An antibody Fv against a DUF1659 domain-containing protein

The starting design was an antibody Fv that sat across the helices and strands of a DUF1659 domain-containing protein from Desulfitobacteriaceae. Every structure and binding outcome here was computed, and none was measured.

Target sequence: MTVVSIPLATEMIVRYQTGMVNGSPVIRQKSITGLKADVTDTDLYEVAVALFDLLDYPLISVTRNNRYDLIEE

Starting design: VH: QVQLQQSGPRLVRPSQTLSLTCAISGDSVGKRFLIWSWIRQSPSRGLEWLGRTMSIFGWSNDYAVSVKSRITVNPDTSRNQFTLQLNSVTPEDTALYYCAREDLLELIDAFDYWGQGTLVTVSS VL: QSALTQPASVSGSPGQSITISCTGTSSDIGDIDLVSWYQQHPDKAPKVLLYDVSERISGVSSRFSGSKSGNTASLTISGLQAEDQADYHCSSDGGYNTWVFGGGTKLTVL

A model of the two together, with the target as the first chain:
Amino acid sequence: MTVVSIPLATEMIVRYQTGMVNGSPVIRQKSITGLKADVTDTDLYEVAVALFDLLDYPLISVTRNNRYDLIEE
Amino acid sequence: QVQLQQSGPRLVRPSQTLSLTCAISGDSVGKRFLIWSWIRQSPSRGLEWLGRTMSIFGWSNDYAVSVKSRITVNPDTSRNQFTLQLNSVTPEDTALYYCAREDLLELIDAFDYWGQGTLVTVSS
Amino acid sequence: QSALTQPASVSGSPGQSITISCTGTSSDIGDIDLVSWYQQHPDKAPKVLLYDVSERISGVSSRFSGSKSGNTASLTISGLQAEDQADYHCSSDGGYNTWVFGGGTKLTVL
Repeated sequence: MTVVSIPLATEMIVRYQTGMVNGSPVIRQKSITGLKADVTDTDLYEVAVALFDLLDYPLISVTRNNRYDLIEE
Repeated sequence: QVQLQQSGPRLVRPSQTLSLTCAISGDSVGKRFLIWSWIRQSPSRGLEWLGRTMSIFGWSNDYAVSVKSRITVNPDTSRNQFTLQLNSVTPEDTALYYCAREDLLELIDAFDYWGQGTLVTVSS
Repeated sequence: QSALTQPASVSGSPGQSITISCTGTSSDIGDIDLVSWYQQHPDKAPKVLLYDVSERISGVSSRFSGSKSGNTASLTISGLQAEDQADYHCSSDGGYNTWVFGGGTKLTVL
């Protein structure tokens, strides 16, 4: 039996800072969907940097979530 | 000041292709991080998202599973518009069709501007 | 069938508060905060009121507020006015590159 994975979708979750309250950073999170499943980690990270440079919020982290189907070959 | 203006035929015969156009003013269809969608509305199905086109790493599209085999959404930067083509229509495709925008630059995950709507009837 | 469940209708009198629910799955609502709400008057396109569960679009009255508990998002309209009579739709950008909508709720102002 041979099983292969079929990439379906990629989502990235960005965390970024919008301010400070009582000396603690205010962190928000946003999910960005609609990315091609074969986008590279480098290109995906570059998108996040480009977007947040335009927004002028410090980017804290980028998390990649991938979805696959498993099928028998 | 962003405005989405729709055009296209209102009657389509079964098995033909439904084609609609959404012309953009007040922004550019090719602006990075803007997302352009088609959504339809019928009494039986309510609002139903059909698909989108966006320019983030070049042009890419996502389509709803229910129509993925029949739908194409195309940008046209020279005319500042985007189009819907839905092939092989049936009477179940009768609906009020909207174009709509999302703006990642505002971090708004919602459809902030909508076209006026085009009622398309699929009938013999 | 709609992926998100809303009541078919709600009603209230001027000055009262009403709440419209929108229930989905953990992937559509519970685990993410990507719920938006739209007001639609007859023969008009929908108009976005809220995004990210509780964030108001600029220019939208503070009488409109949103919240979420578990897999249920809620739109609350306080100080009902005759002009609030409309259809209300919830929506979510689920984590699978699709948007899903509720079936819509008709609000009648008595």

Binder residues are marked HC for heavy chain or LC for light chain and numbered sequentially along each chain; unmarked residues belong to the target. HC Phe33, HC Ile56 and HC Phe57 lay on a largely hydrophobic helical face around Val47. The third HC loop reached from that face to Lys30 and Ile32, while the LC made mostly polar contacts, including salt bridges to Arg28 and Lys30. Each step modified the best design so far, called the template.

1. Valine went in place of LC Gly95, which had no steady contact with the target. So, the valine variant versus the template: they were predicted to bind about the same. Valine only grazed Arg67, probably too lightly to matter, and the template stayed as it was.

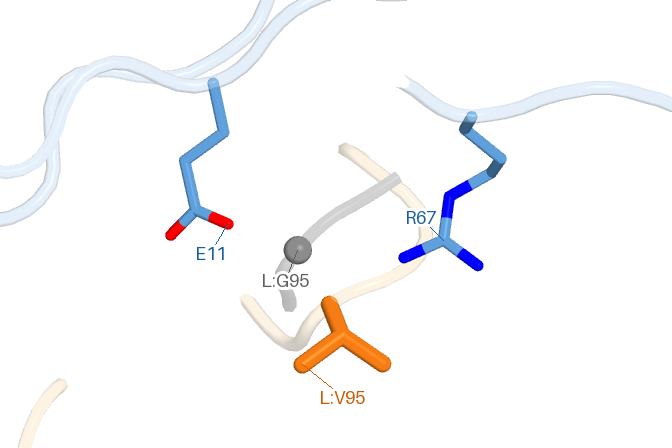
Valine in place of LC Gly95 near Glu11 and Arg67, with the old residue gray, the new one orange and target residues blue. Dashes in these pictures mark polar contacts in a single prediction; the discussion ignores those that don't recur across predictions.

2. Glutamate went in place of HC Asp109, which rested against Lys30. The predicted consequence was strengthened binding, and this variant became the template. Glutamate formed a salt bridge with Lys30, touched Ile32, and hydrogen-bonded to the backbone and side chain of Thr33. Its extra methylene probably brought these partners within reach. The pose also shifted, with HC Asp62 gaining a salt bridge to Lys36 and LC Tyr96 leaving Arg67.

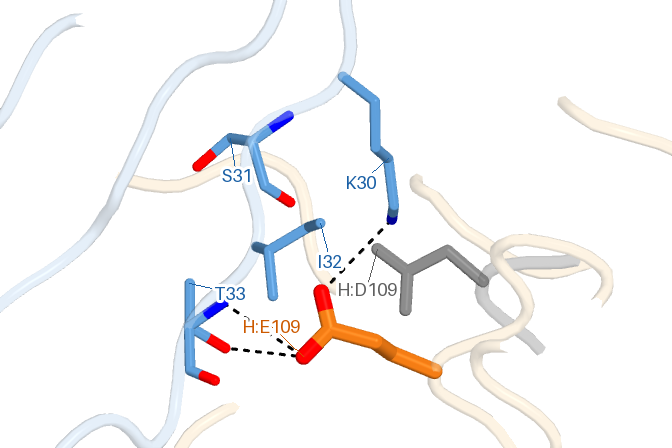
Glutamate in place of HC Asp109, with Lys30, Ser31, Ile32 and Thr33.

3. This step put tyrosine in place of HC Phe33, threonine in place of HC Ile56 and histidine in place of HC Glu109. The phenylalanine had covered Val47, Ala50, Leu51 and Leu54, the isoleucine had touched Val47, and the glutamate had engaged Lys30, Ile32 and Thr33. For predicted binding, the combination was severely detrimental, and it was dropped. No reliable pose emerged. Added polarity on the helix or disrupted bonds at Thr33 could have contributed, but no mutation was isolated.

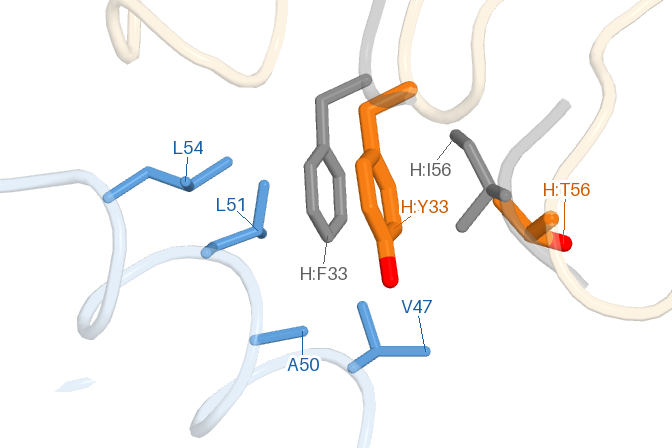
Tyrosine in place of HC Phe33 and threonine in place of HC Ile56, with Val47, Ala50, Leu51 and Leu54.

4. Next came lysine in place of HC Phe33, tryptophan in place of HC Leu105 and phenylalanine in place of LC Asn97. The old residues had touched the helical patch, Leu54 and Gly34, respectively. By the prediction, these mutations probably impaired binding greatly, so the template stood. The binder could not be placed with confidence. A charge on a hydrophobic patch was one plausible cause, and crowding by the two new aromatic side chains was another.

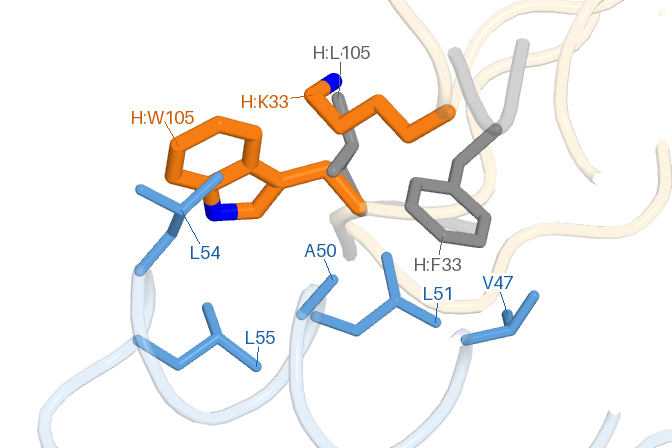
Tryptophan in place of HC Leu105 and lysine in place of HC Phe33, with Val47, Ala50, Leu51, Leu54 and Leu55.

5. Histidine went in place of HC Leu104, isoleucine in place of HC Leu105 and leucine in place of LC Tyr96, whose respective partners had been Ile32, Leu54 and Leu8. The model suggested that this left affinity lower than before, and the template was retained. Isoleucine kept the Leu54 contact, but histidine only brushed Leu51 and leucine scarcely reached Leu8. Elsewhere, HC Leu107 gained Leu51 and HC Ile56 lose hold of Val47. Thinner hydrophobic packing may have been the cost, though the blame could not be divided.

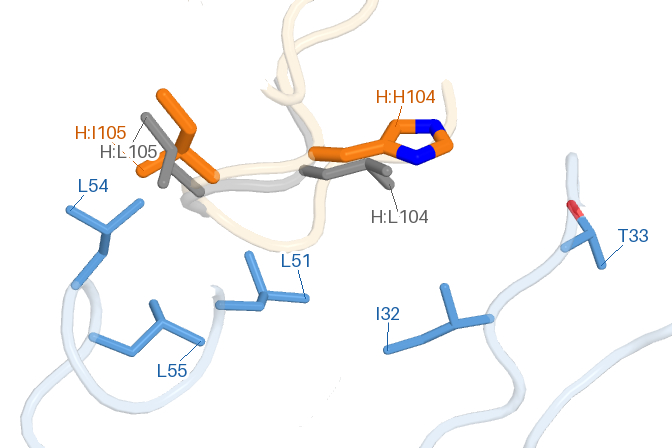
Isoleucine in place of HC Leu105 and histidine in place of HC Leu104, with Ile32, Thr33, Leu51, Leu54 and Leu55.

6. Serine went in place of HC Phe33, whose ring lay across Val47, Ala50, Leu51 and Leu54. The computed binding call was a large loss, and serine was not kept. There was no trustworthy pose to inspect. Because this mutation came alone, it suggested that the ring was an anchor, burying helical surface that a small polar side chain could not cover.

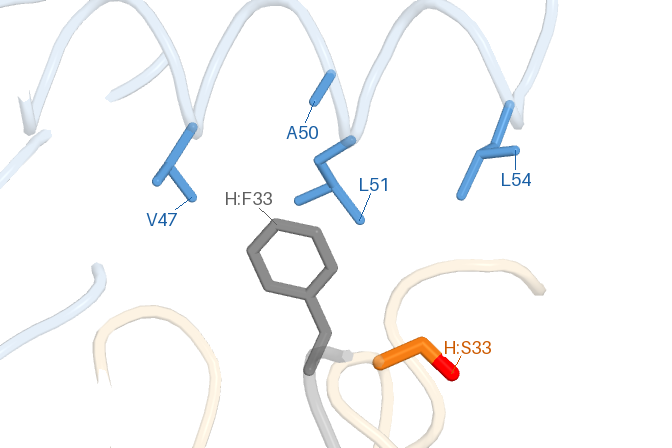
Serine in place of HC Phe33, with Val47, Ala50, Leu51 and Leu54.

7. This step put serine in place of HC Leu105, tyrosine in place of LC Asp31 and valine in place of LC Gly95. The leucine had touched Leu54, the aspartate had grazed Arg67, and the glycine had no steady partner. So, this variant versus the template: it was predicted to bind tighter, and all three mutations were carried forward. Tyrosine settled against Ala9 and Arg67, and neighboring LC Ile32 gained Glu11. Serine only skimmed Leu51, Leu54 and Leu55, as valine did Leu8. Wider coverage of the strands was a plausible reason, but no single mutation could be credited.

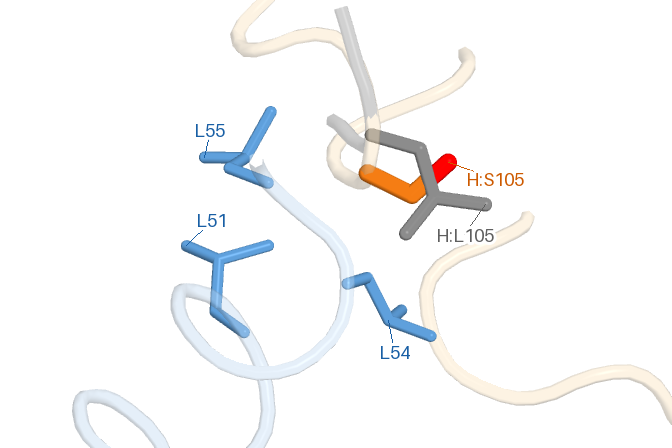
Serine in place of HC Leu105, with Leu51, Leu54 and Leu55.

8. Isoleucine went in place of HC Phe57, which lay against Val39, Asp43 and Val47. The modelled consequence was strengthened binding, making this the new template. Isoleucine kept Asp43 and Val47 and gave up Val39. A smaller branched side chain may have fitted the helix more comfortably, but the contacts alone did not explain the gain.

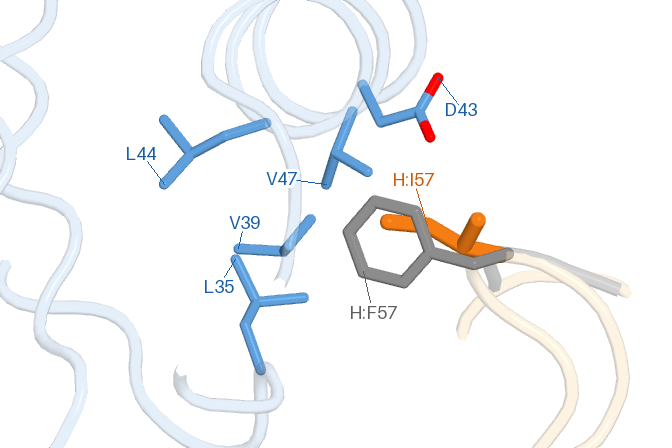
Isoleucine in place of HC Phe57, with Leu35, Val39, Asp43, Leu44 and Val47.

9. Glutamine went in place of HC Glu109, which paired with Lys30 and hydrogen-bonded to Thr33. For predicted binding, the mutation was about neutral, and glutamate stayed. Glutamine lost the salt bridge and the bond to the Thr33 side chain but kept the one to its backbone. Meanwhile, LC Asp93 bonded to Thr33, HC Leu107 gained a backbone hydrogen bond with Lys30, and LC Val95 lost Leu8. Length and hydrogen bonding seemed to matter more here than charge, perhaps because nearby residues compensated.

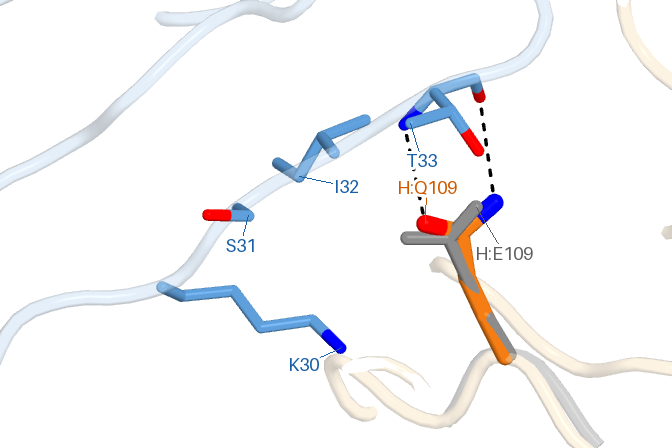
Glutamine in place of HC Glu109, with Lys30, Ser31, Ile32 and Thr33.

10. Isoleucine went in place of HC Phe33, which in this template covered Ala50, Leu51 and Leu54. As modelled, the mutation probably impaired binding severely, and it was set aside. Isoleucine reached only Leu54. Despite some new contacts elsewhere, HC Arg32 lost its salt bridge to Glu46, HC Leu104 left Ile32, and LC Tyr31 left Ala9. Hydrophobicity apparently could not substitute for the breadth of the ring.

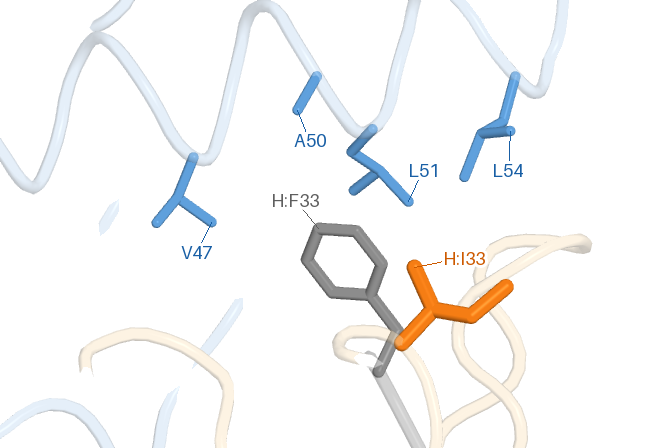
Isoleucine in place of HC Phe33, with Val47, Ala50, Leu51 and Leu54.

11. Tryptophan went in place of LC Leu34, which rested on Thr33. The model suggested that this left affinity far lower than before, so leucine remained. Tryptophan touched Ser31 and Thr33 and hydrogen-bonded to the Ser31 backbone, but packing was lost between LC Tyr31 and Ala9, LC Asp52 and Lys30, and LC Tyr96 and Ile6. The bulky indole probably made its own contacts at the expense of the surrounding LC fit.

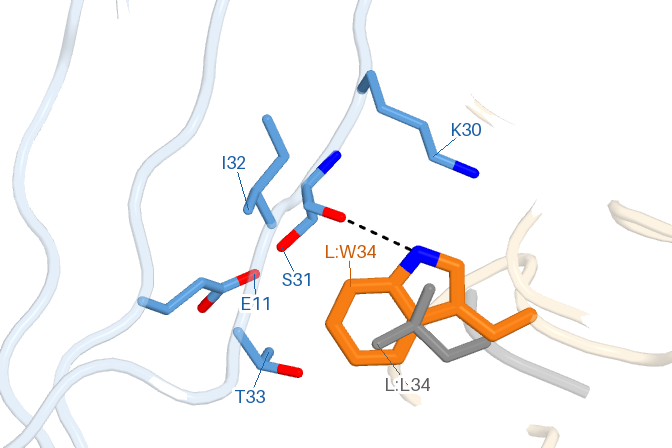
Tryptophan in place of LC Leu34, with Glu11, Lys30, Ser31, Ile32 and Thr33.

12. Aspartate went in place of LC Glu55, the salt-bridge partner of Arg28. The computed binding call was essentially no change, and the template stood. Aspartate made the same bridge, and LC Asp93 gained contact with Thr33. The long, flexible arginine could presumably meet an acid of either length.

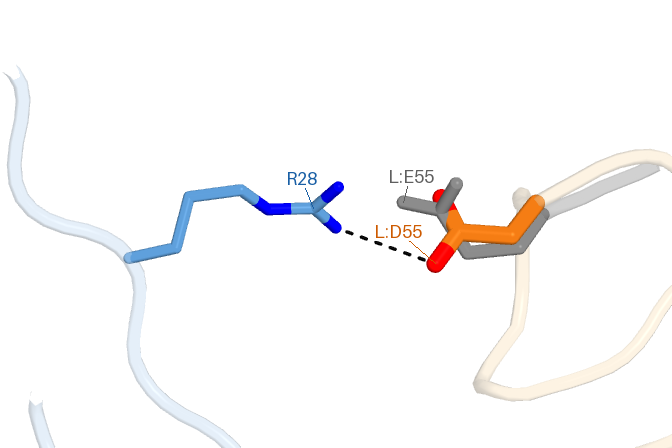
Aspartate in place of LC Glu55, with Arg28.

13. Glutamine went in place of HC Asn61, which made a backbone hydrogen bond to Lys36. So, the glutamine variant versus the template: they were expected to bind about equally, and asparagine stayed. The bond persisted, probably because a main-chain interaction depends little on the side chain.

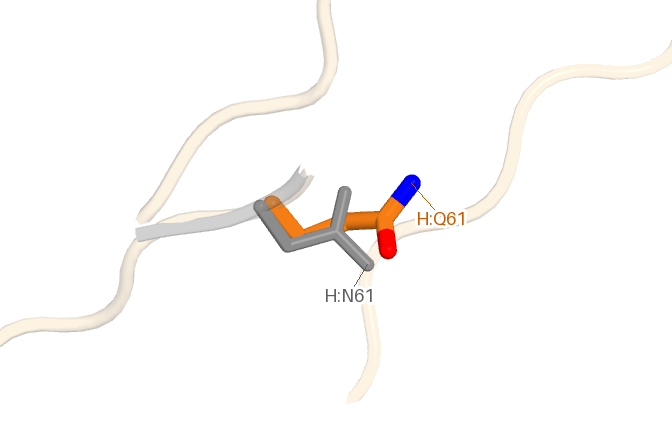
Glutamine in place of HC Asn61, with no target residue near enough to be drawn.

14. Methionine went in place of LC Val95, which now sat against Leu8. The predicted consequence was preserved binding, with no change of template. Methionine reached both Leu8 and Ala9, and LC Asp93 bonded to Thr33, but LC Tyr96 lost Ile6 and Pro7. The gains and losses may have cancelled.

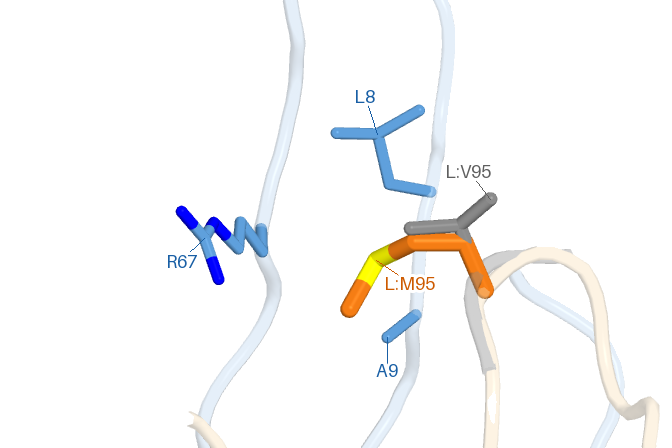
Methionine in place of LC Val95, with Leu8, Ala9 and Arg67.

15. This step put tryptophan in place of HC Glu109, glutamate in place of LC Leu34 and methionine in place of LC Tyr96. The old glutamate had bonded to Lys30 and Thr33, and the leucine had touched Thr33. The tyrosine had lain along Ile6, Pro7 and Leu8, pairing backbone to backbone with Leu8. For predicted binding, the set was strongly detrimental, and it was discarded. In a shifted pose, tryptophan lay on Lys30, Ser31 and Ile32, the new glutamate hardly met Lys30 and Ser31, and methionine touched Arg67. HC Arg52 gained a bond to Thr33, but both HC links to Lys36 vanished. The loss of several polar anchors together probably outweighed the new contacts.

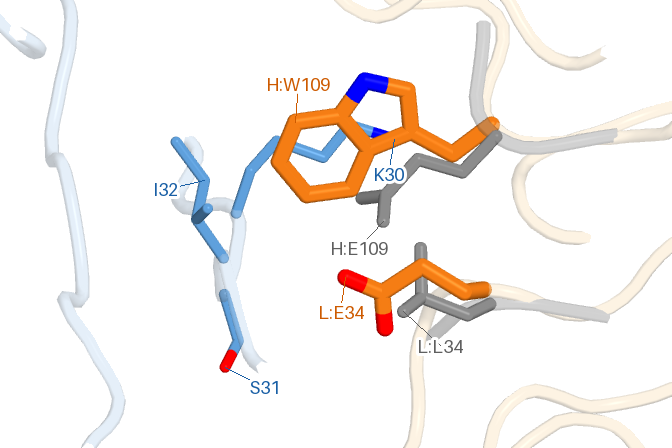
Tryptophan in place of HC Glu109 and glutamate in place of LC Leu34, with Lys30, Ser31 and Ile32, and the old binder laid onto the new pose.

16. Valine went in place of HC Phe33, the ring over Ala50, Leu51 and Leu54. By the prediction, valine probably impaired binding greatly, and phenylalanine stayed. Like isoleucine, valine reached only Leu54, and HC Leu104 again lost Ile32, although HC Glu109 picked it up. A short branched side chain seemed unable to span the patch.

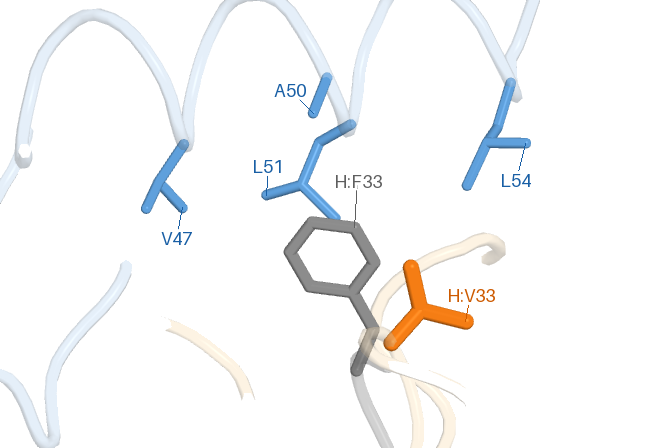
Valine in place of HC Phe33, with Val47, Ala50, Leu51 and Leu54.

The best design overall was the template set in step 8, carrying HC Ile57, HC Ser105, HC Glu109, LC Tyr31 and LC Val95. It was predicted to bind far better than the start, with a confidently modelled interface.

Final design: VH: QVQLQQSGPRLVRPSQTLSLTCAISGDSVGKRFLIWSWIRQSPSRGLEWLGRTMSIIGWSNDYAVSVKSRITVNPDTSRNQFTLQLNSVTPEDTALYYCAREDLSELIEAFDYWGQGTLVTVSS VL: QSALTQPASVSGSPGQSITISCTGTSSDIGYIDLVSWYQQHPDKAPKVLLYDVSERISGVSSRFSGSKSGNTASLTISGLQAEDQADYHCSSDGVYNTWVFGGGTKLTVL

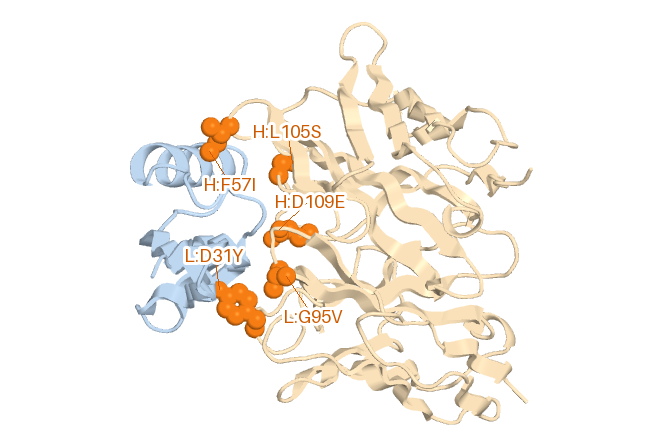
The whole final complex, with the target pale blue, the binder pale orange and the side chains that differ from the start as orange spheres.

On the helical face, the predictions favored phenylalanine at HC 33, flanked by aliphatic side chains at HC 56, HC 57, HC 104 and HC 107. Beside Lys30 and Thr33, they favored a polar side chain with enough reach at HC 109, either glutamate or glutamine. The favored design also laid LC Tyr31 and LC Tyr96 along the strand from Ile6 to Ala9, though neither was tested alone, and set acids opposite Arg28, Lys30 and Lys36. LC 55 accepted either acid, HC 61 either amide, and LC 95 several sizes. The clearest things to avoid, by these predictions, were a small or branched replacement for HC Phe33, tryptophan in place of LC Leu34, and combinations that disturbed several anchoring contacts at once.